The target was a DUF4351 domain-containing protein from Pseudomonadota.

Target sequence: MQGRIEGEQRGIIKGEAYALQRLLQKRFGPLSEDLLARLQTARVDELELWLDRALDADTLAGVFAQ

Starting minibinder sequence: SNYAEFYEIAKAVIRIAARIMSEEDDDEDPEERKKRARKLLEKFIDFAKDEPPDDVEEFLEELEKDGGDLSEVKDVIKERL

Co-folded model of the target and the binder:
């Protein structure tokens, strides 16, 4: 049960990461392999932060800045 | 029109906002959690006004069928759109 719940949560997170990828590509053009990998391994807190920034950041670097 | 791409982005934003509102976290004030979720939705709404979908009401109805309790999320979207 615990492994299945984690697998389902990871599937949902991957769907959200894909949506974030599409938003970034729409706004800023093609993404580097490094950024694609970061999106695919993103945690929930990272997706929330990056999506929030992606909606109004001026640059791609601004999305991922500390 | 970019309805399909808009729908994918909107679903992700709304699911994240609902998850933020429903998660219990001992380290975070529930009011701050709700503010984060509302701010995210408001940013999405501002983004969507530049490229609005053809049928926002139908879109919101579909989200209700797919999601759980979205009442606060729906209120924010309806108020701003």

Nothing here was measured; every structure and every effect on binding is a computed prediction.

## Mutant 1: I20L and R36L

Benchmarked against the starting design, which served as the first reference, the I20L and R36L mutant ranked far lower for predicted binding. In the reference, I20 on binder helix 1 lay against target E48, and R36 on binder helix 2 formed a salt bridge with the same glutamate. The mutant could not be placed reliably on the target. Removing a positive charge beside an acidic residue may have hurt, but the two swaps were not tested separately.

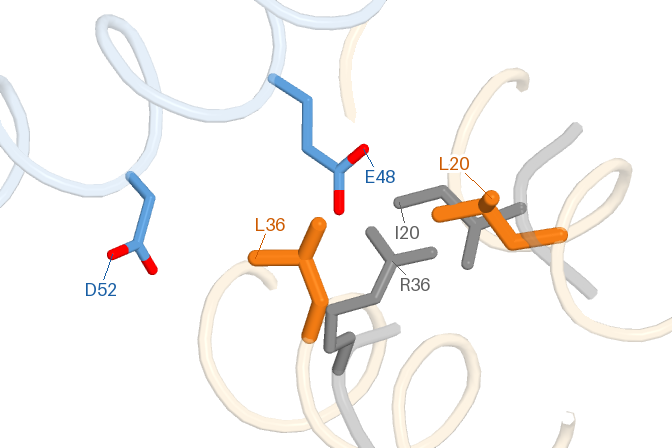
R36L and I20L near target E48 and D52, with the mutant laid onto the reference pose, old side chains in gray, new ones in orange and target residues in blue. Throughout, dashed lines are the polar contacts of just the one model drawn; the text counts only contacts that most of the models share.

## Mutant 2: V13L

When it came to V13L, predicted binding got much worse. Binder V13, on helix 1, had rested against target L51, and with leucine there no dependable binding mode emerged. Both side chains are hydrophobic, but leucine is longer and branches farther from the backbone, so the site may have had little room for a different shape.

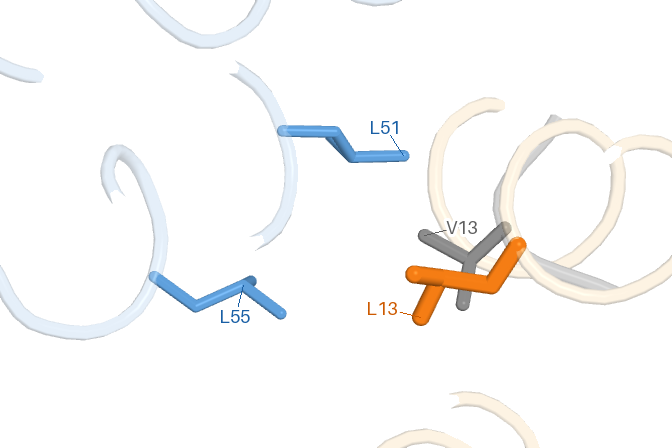
V13L beside target L51 and L55.

## Mutant 3: E8I and E51W

Together, the E8I and E51W swaps reduced predicted affinity for the target. Binder E8, on helix 1, had only grazed target A19, whereas E51, in a binder loop, had formed a salt bridge with target K26. The mutant's position on the target was uncertain. Tryptophan cannot supply that charge pairing, which is one possible cause, though either swap could have contributed.

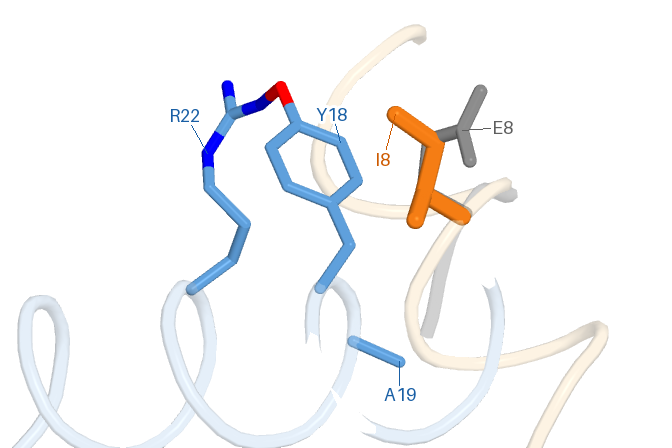
E8I with target Y18, A19 and R22.

## Mutant 4: I16R

Binding after I16R was predicted to be stronger, and this mutant became the reference. On binder helix 1, I16 had lain against target E16, E48 and L51, a hydrophobic side chain in largely acidic surroundings. Arginine kept the contacts with target E48 and L51 and added salt bridges to target E48 and D52. It probably suited this spot because its aliphatic stem could cover the leucine while its charged tip reached the carboxylates.

Contacts also shifted elsewhere. Binder E5 gained packing and a salt bridge with target K26, and binder I9 met target R22. Binder V13 loosened from target L51, while binder I20 and R36 lost their hold on target E48.

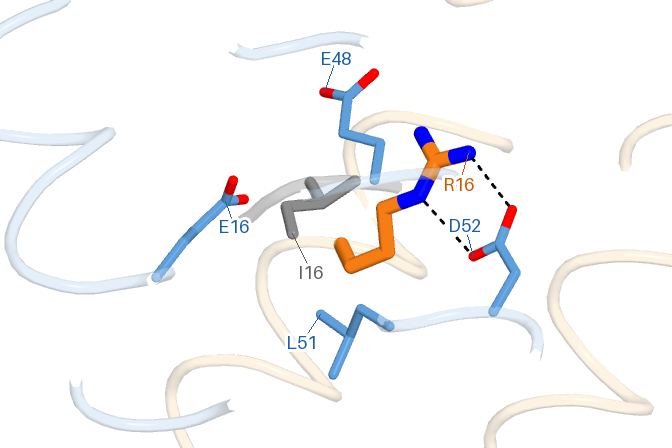
I16R among target E16, E48, L51 and D52.

## Mutant 5: E5D and F47I

The binder with E5D and F47I was a weaker predicted hit than the new reference. On binder helix 1, E5 had formed salt bridges with target R22 and K26, but the shorter aspartate reached only R22. On binder helix 2, isoleucine at 47 touched the same target residues as phenylalanine had: L23, K26, R27 and L55. Binder L40 also settled against target L55. The lost salt bridge or a poorer fit by the smaller isoleucine could have explained the drop.

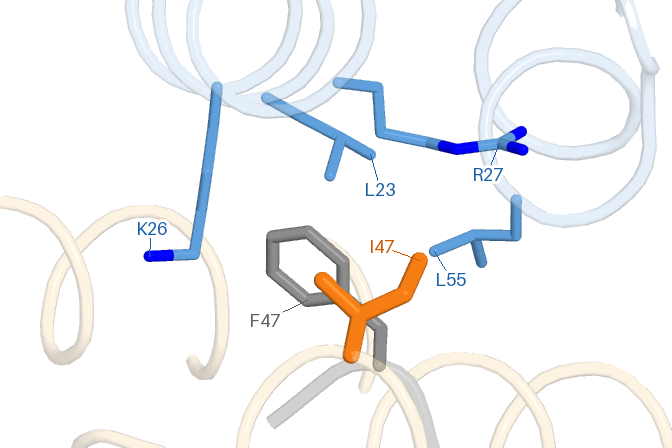
F47I with target L23, K26, R27 and L55.

## Mutant 6: E5W and E51K

Compared with the reference, the E5W and E51K mutant ranked lower for predicted binding. Tryptophan at binder position 5 still leaned on target K26 but gave up the salt bridges to target R22 and K26. Binder E51 had only brushed that lysine, and its replacement made no lasting contact.

Binder A12, V13 and K43 picked up contacts, but binder I9 left target R22, and binder R16 lost target L51 and D52. Both swaps removed negative charge near a basic patch of the target, which plausibly outweighed the gains.

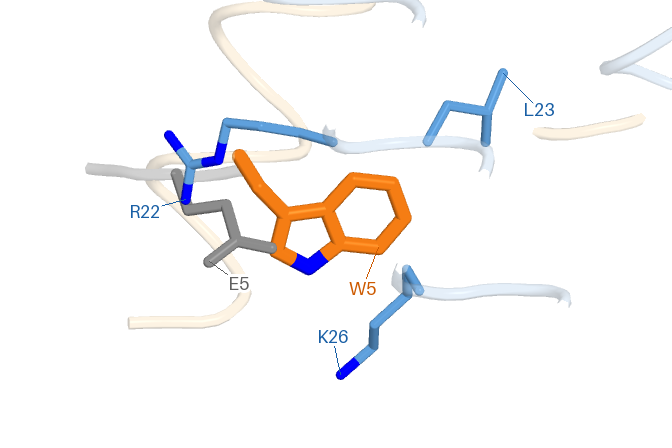
E5W near target R22, L23 and K26.

## Mutant 7: V13E and L40I

With V13E and L40I, modelled binding got far worse. Binder V13 had been in light contact with target L51, and L40, on binder helix 2, had skimmed target L51, D52 and L55. No trustworthy arrangement of the complex was found. A glutamate beside a target leucine, with acidic residues nearby, would probably be unfavorable, although the altered branching at binder position 40 may also have mattered.

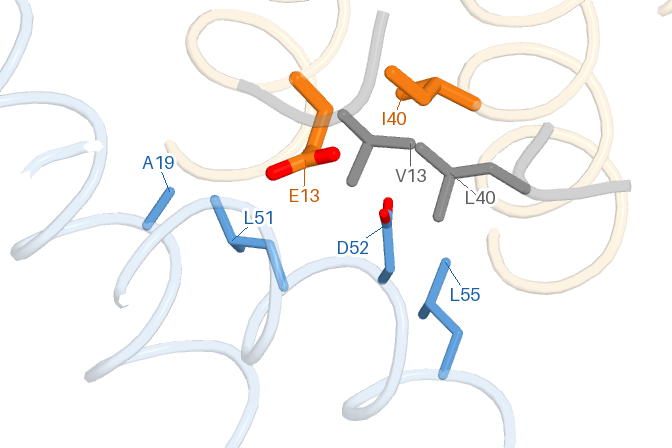
V13E and L40I with target A19, L51, D52 and L55.

## Mutant 8: K43L and E51M

The K43L and E51M swaps sharply reduced computed affinity. K43, on binder helix 2, had lain along target L55 and D56 and formed a salt bridge with the aspartate, while binder E51 had been at the fringe of target K26. The prediction left the mutant's placement unresolved. Leucine offers hydrophobic surface but no charge for target D56, making it the likelier culprit, though this pair could not establish that.

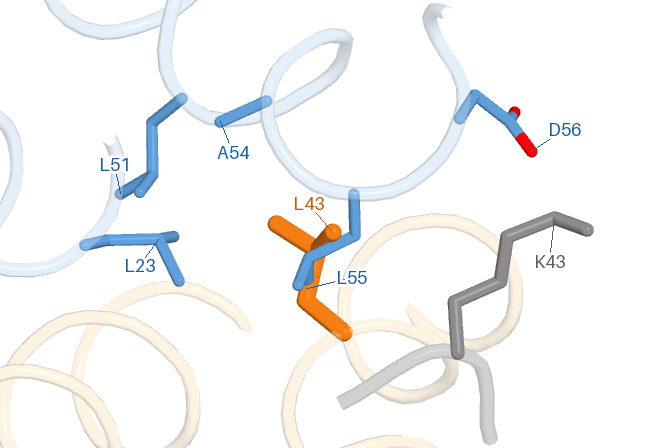
K43L laid onto the reference pose, with target L23, L51, A54, L55 and D56.

## Mutant 9: F47L

Predicted binding after F47L was weaker. The ring of binder F47 had spanned target L23, K26, R27 and L55. Leucine retained the basic residues but lost both target leucines, the most hydrophobic part of that site. Binder L40 gained contact with target L55, while binder E5 lost its packing and salt bridge with target K26. This single swap suggested that hydrophobicity alone was insufficient and that the size or flat shape of the ring mattered.

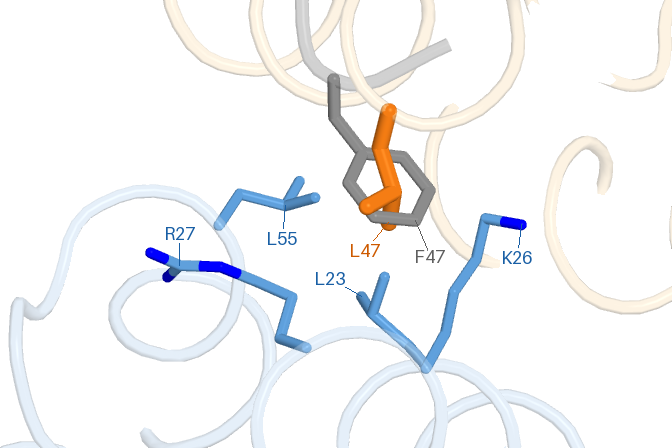
F47L beside target L23, K26, R27 and L55.

## Mutant 10: F47I

The binder with F47I alone was a much weaker predicted hit than the reference. Where phenylalanine had linked target L23, K26, R27 and L55, isoleucine yielded no reliable model of the complex. Together with F47L, this pointed to a preference for the aromatic ring over smaller aliphatic side chains. The same swap had done less harm alongside E5D in mutant 5, a difference the contacts did not explain.

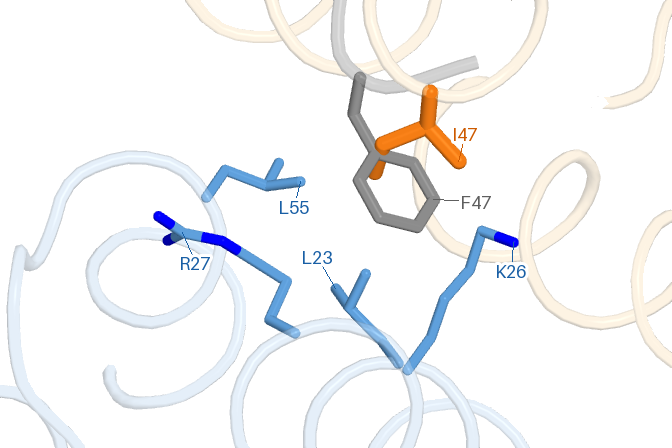
F47I beside target L23, K26, R27 and L55.

## Mutant 11: E8K and R16N

Set against the reference, the E8K and R16N mutant ranked far lower for predicted binding. Binder E8 had made only glancing contact with target A19, but binder R16 had covered target L51 and paired with target E48 and D52. The mutant had no well-defined position on the target. Asparagine is short and neutral, so losing those salt bridges was a likely cause, with the share of E8K unknown.

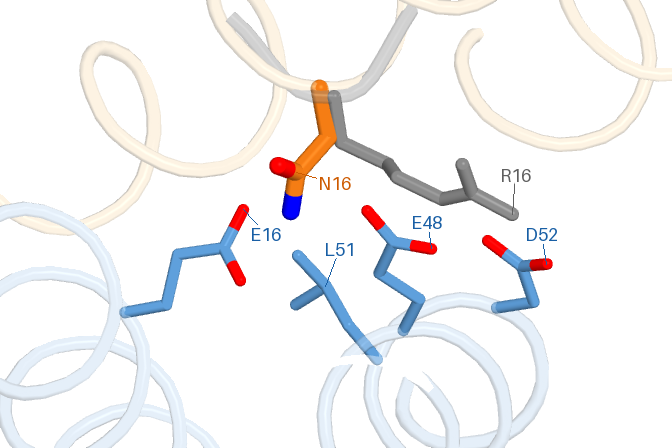
R16N laid onto the reference pose, with target E16, E48, L51 and D52.

## Mutant 12: I20V and F44W

As for I20V and F44W, predicted binding got much worse. Binder I20 had scarcely reached target D52, while F44, on binder helix 2, had pressed against target L55. The modelled complex was too uncertain to show new contacts. The larger tryptophan ring may have crowded the interface or the binder's own core, but an effect of the smaller valine could not be excluded.

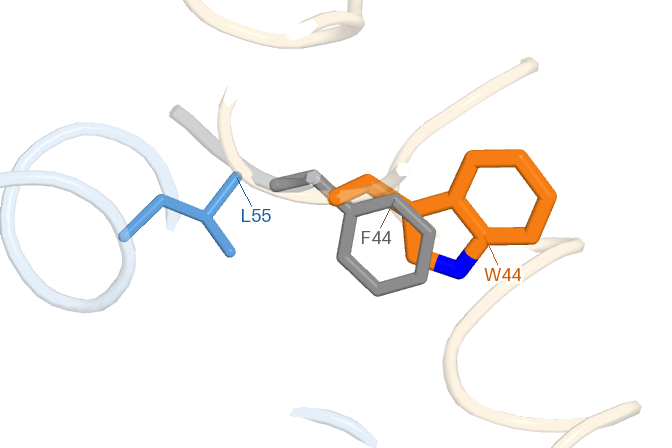
F44W next to target L55.

## Mutant 13: K39N and F47I

The K39N and F47I swaps greatly reduced predicted affinity. K39, on binder helix 2, had lightly touched target D56, and binder F47 had occupied the site formed by target L23, K26, R27 and L55. Again the binder could not be positioned with confidence. Since F47I alone had already caused a large drop, this mutant revealed little about K39N.

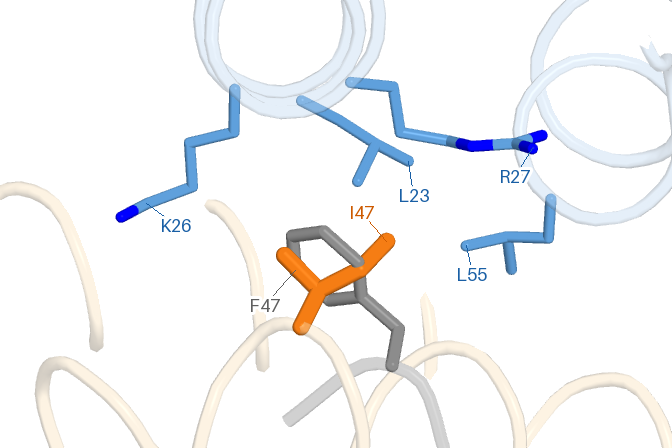
F47I among target L23, K26, R27 and L55.

## Mutant 14: E8D and L40P

Binding after E8D and L40P was computed to be weaker. Both binder residues had made only marginal contacts, E8 with target A19 and L40 with target L51, D52 and L55, and the mutant gave no settled binding mode. Proline lacks the backbone NH needed for helical hydrogen bonding, so it may have distorted binder helix 2. The effect of shortening binder E8 was not isolated.

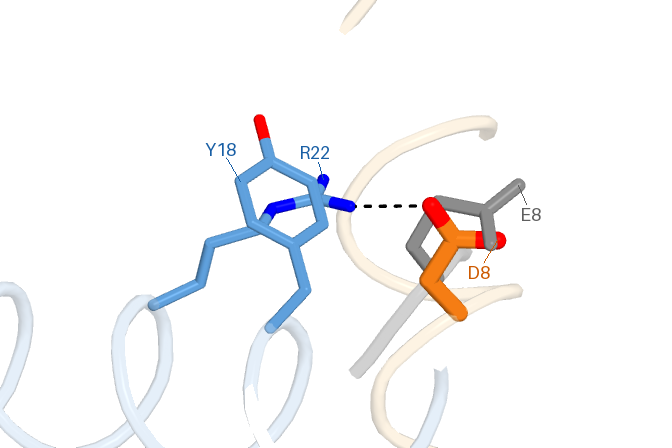
E8D near target Y18 and R22.

## Mutant 15: E5D and K43R

The binder with E5D and K43R was a stronger predicted hit, and both swaps joined I16R in a new reference. Binder D5 still touched target R22 and K26, although it kept a salt bridge only with R22. Binder E51 now paired with target K26 instead. Binder R43, like the lysine before it, lay against target L55 and D56 and formed a salt bridge with D56.

Arginine's broad guanidinium group may have engaged that aspartate better, and the loop glutamate may have made up for the shorter residue at position 5. The contacts changed little, however, and neither swap could be credited alone.

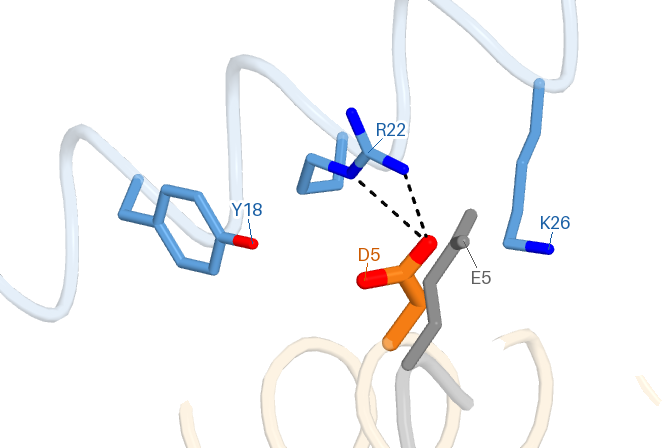
E5D with target Y18, R22 and K26.

## Mutant 16: A12R and E51D

Benchmarked against this reference, the A12R and E51D mutant ranked far lower for predicted binding. A12, on binder helix 1, had sat just within reach of target A19 and L51, and binder E51 had paired with target K26. No convincing placement was obtained. Arginine may have been too bulky for the space alanine occupied, or aspartate too short to reach the lysine.

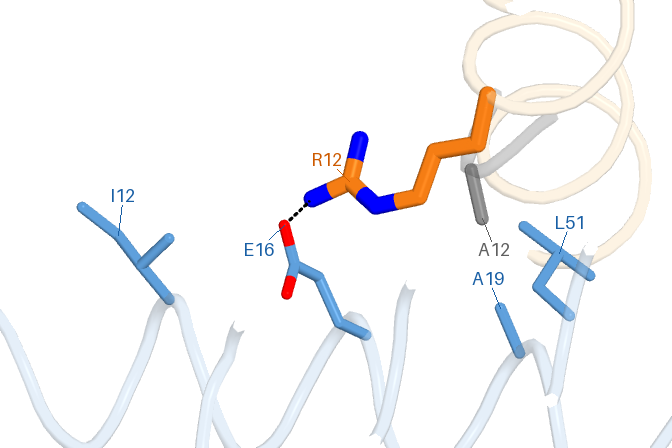
A12R among target I12, E16, A19 and L51.

## Mutant 17: Y7A and E8A

When it came to Y7A and E8A, predicted binding got far better, and both swaps were carried into the reference. Position 7, on binder helix 1, made no persistent target contact as either tyrosine or alanine. Binder position 8 lay against target Y18 both before and after.

The changes appeared elsewhere: binder F6 met target K26, binder I9 met target A19, and binder R15 met target I12, while binder E51 lost its salt bridge. Alanine favors helices and takes little room, so helix 1 may have been steadier or better seated. The contacts at the swapped positions did not themselves explain the gain, and the two contributions were not separated.

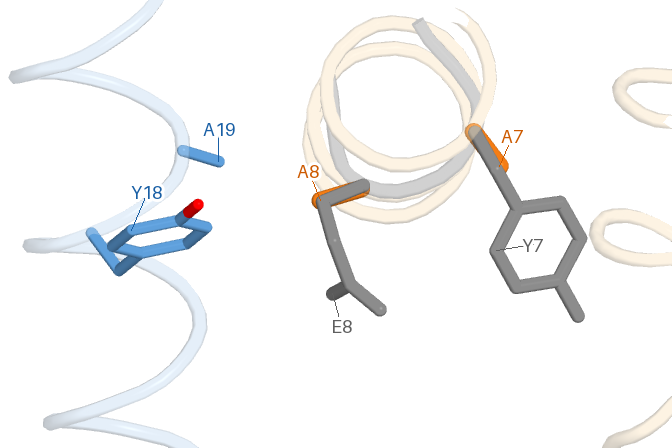
E8A and Y7A with target Y18 and A19.

## Mutant 18: F6W and R36K

The F6W and R36K swaps steeply reduced predicted affinity, so the reference stood. On binder helix 1, tryptophan lay against target K26 as phenylalanine had. Binder R36 had lacked a stable partner, whereas lysine formed a salt bridge with target D52. Binder N2 also gained a hydrogen bond to target K26 and binder F47 reached target R27, while binder R15 parted from target I12. These contacts did not account for so large a fall, a reminder that added interactions need not improve a prediction.

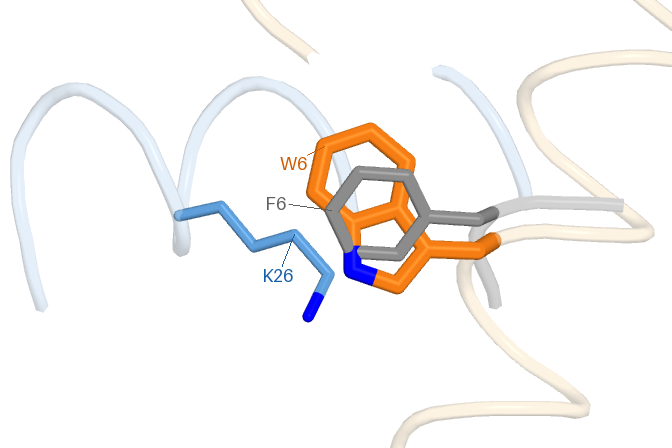
F6W beside target K26.

## The final design

The best design overall was mutant 17, which carried E5D, Y7A, E8A, I16R and K43R. It ranked far above the starting design for predicted binding, and its interface was modelled with confidence.

Final sequence: SNYADFAAIAKAVIRRAARIMSEEDDDEDPEERKKRARKLLERFIDFAKDEPPDDVEEFLEELEKDGGDLSEVKDVIKERL

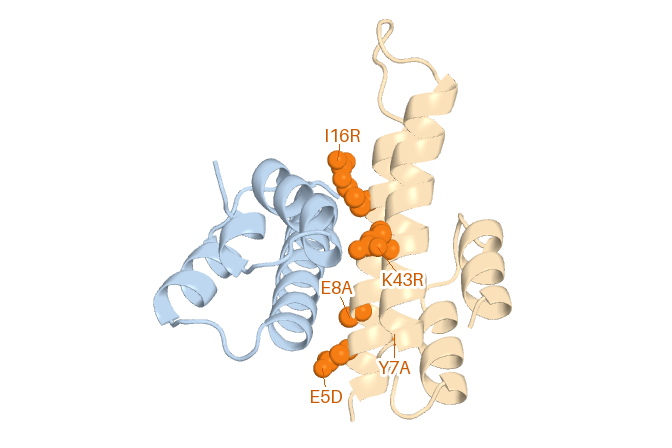
The whole final complex, with the target in pale blue, the binder in pale orange and the side chains that differ from the start as orange spheres.

The predictions favored a binder that covered the target's hydrophobic center and matched the charges on either side. Toward the acidic side, they favored long, positive side chains. Binder R16 paired with target E48 and D52 while covering L51, and it was the only gain traced to a single swap. Binder R19 also paired with target E48, and binder K39 and R43 with target D56, with R43 adding a hydrogen bond to the backbone of target L55. Toward the basic side, they favored an acidic residue at binder position 5, where aspartate paired with target R22 and hydrogen-bonded to target Y18.

In the center, the predictions favored phenylalanine at binder position 47, against target L23, K26 and L55, with binder I9 lying on target A19, R22, L23 and K26. Binder F6 and R15 extended the contact along helix 1, and alanines at binder positions 7 and 8 were favored as a pair.

The clearest things to avoid were leucine or isoleucine at binder position 47 and leucine at 13. Less certainly, because the evidence came from paired swaps, the predictions also disfavored removing the binder's charge at 5, 16 or 43, adding bulk at 6, 12 or 44, and placing proline in helix 2.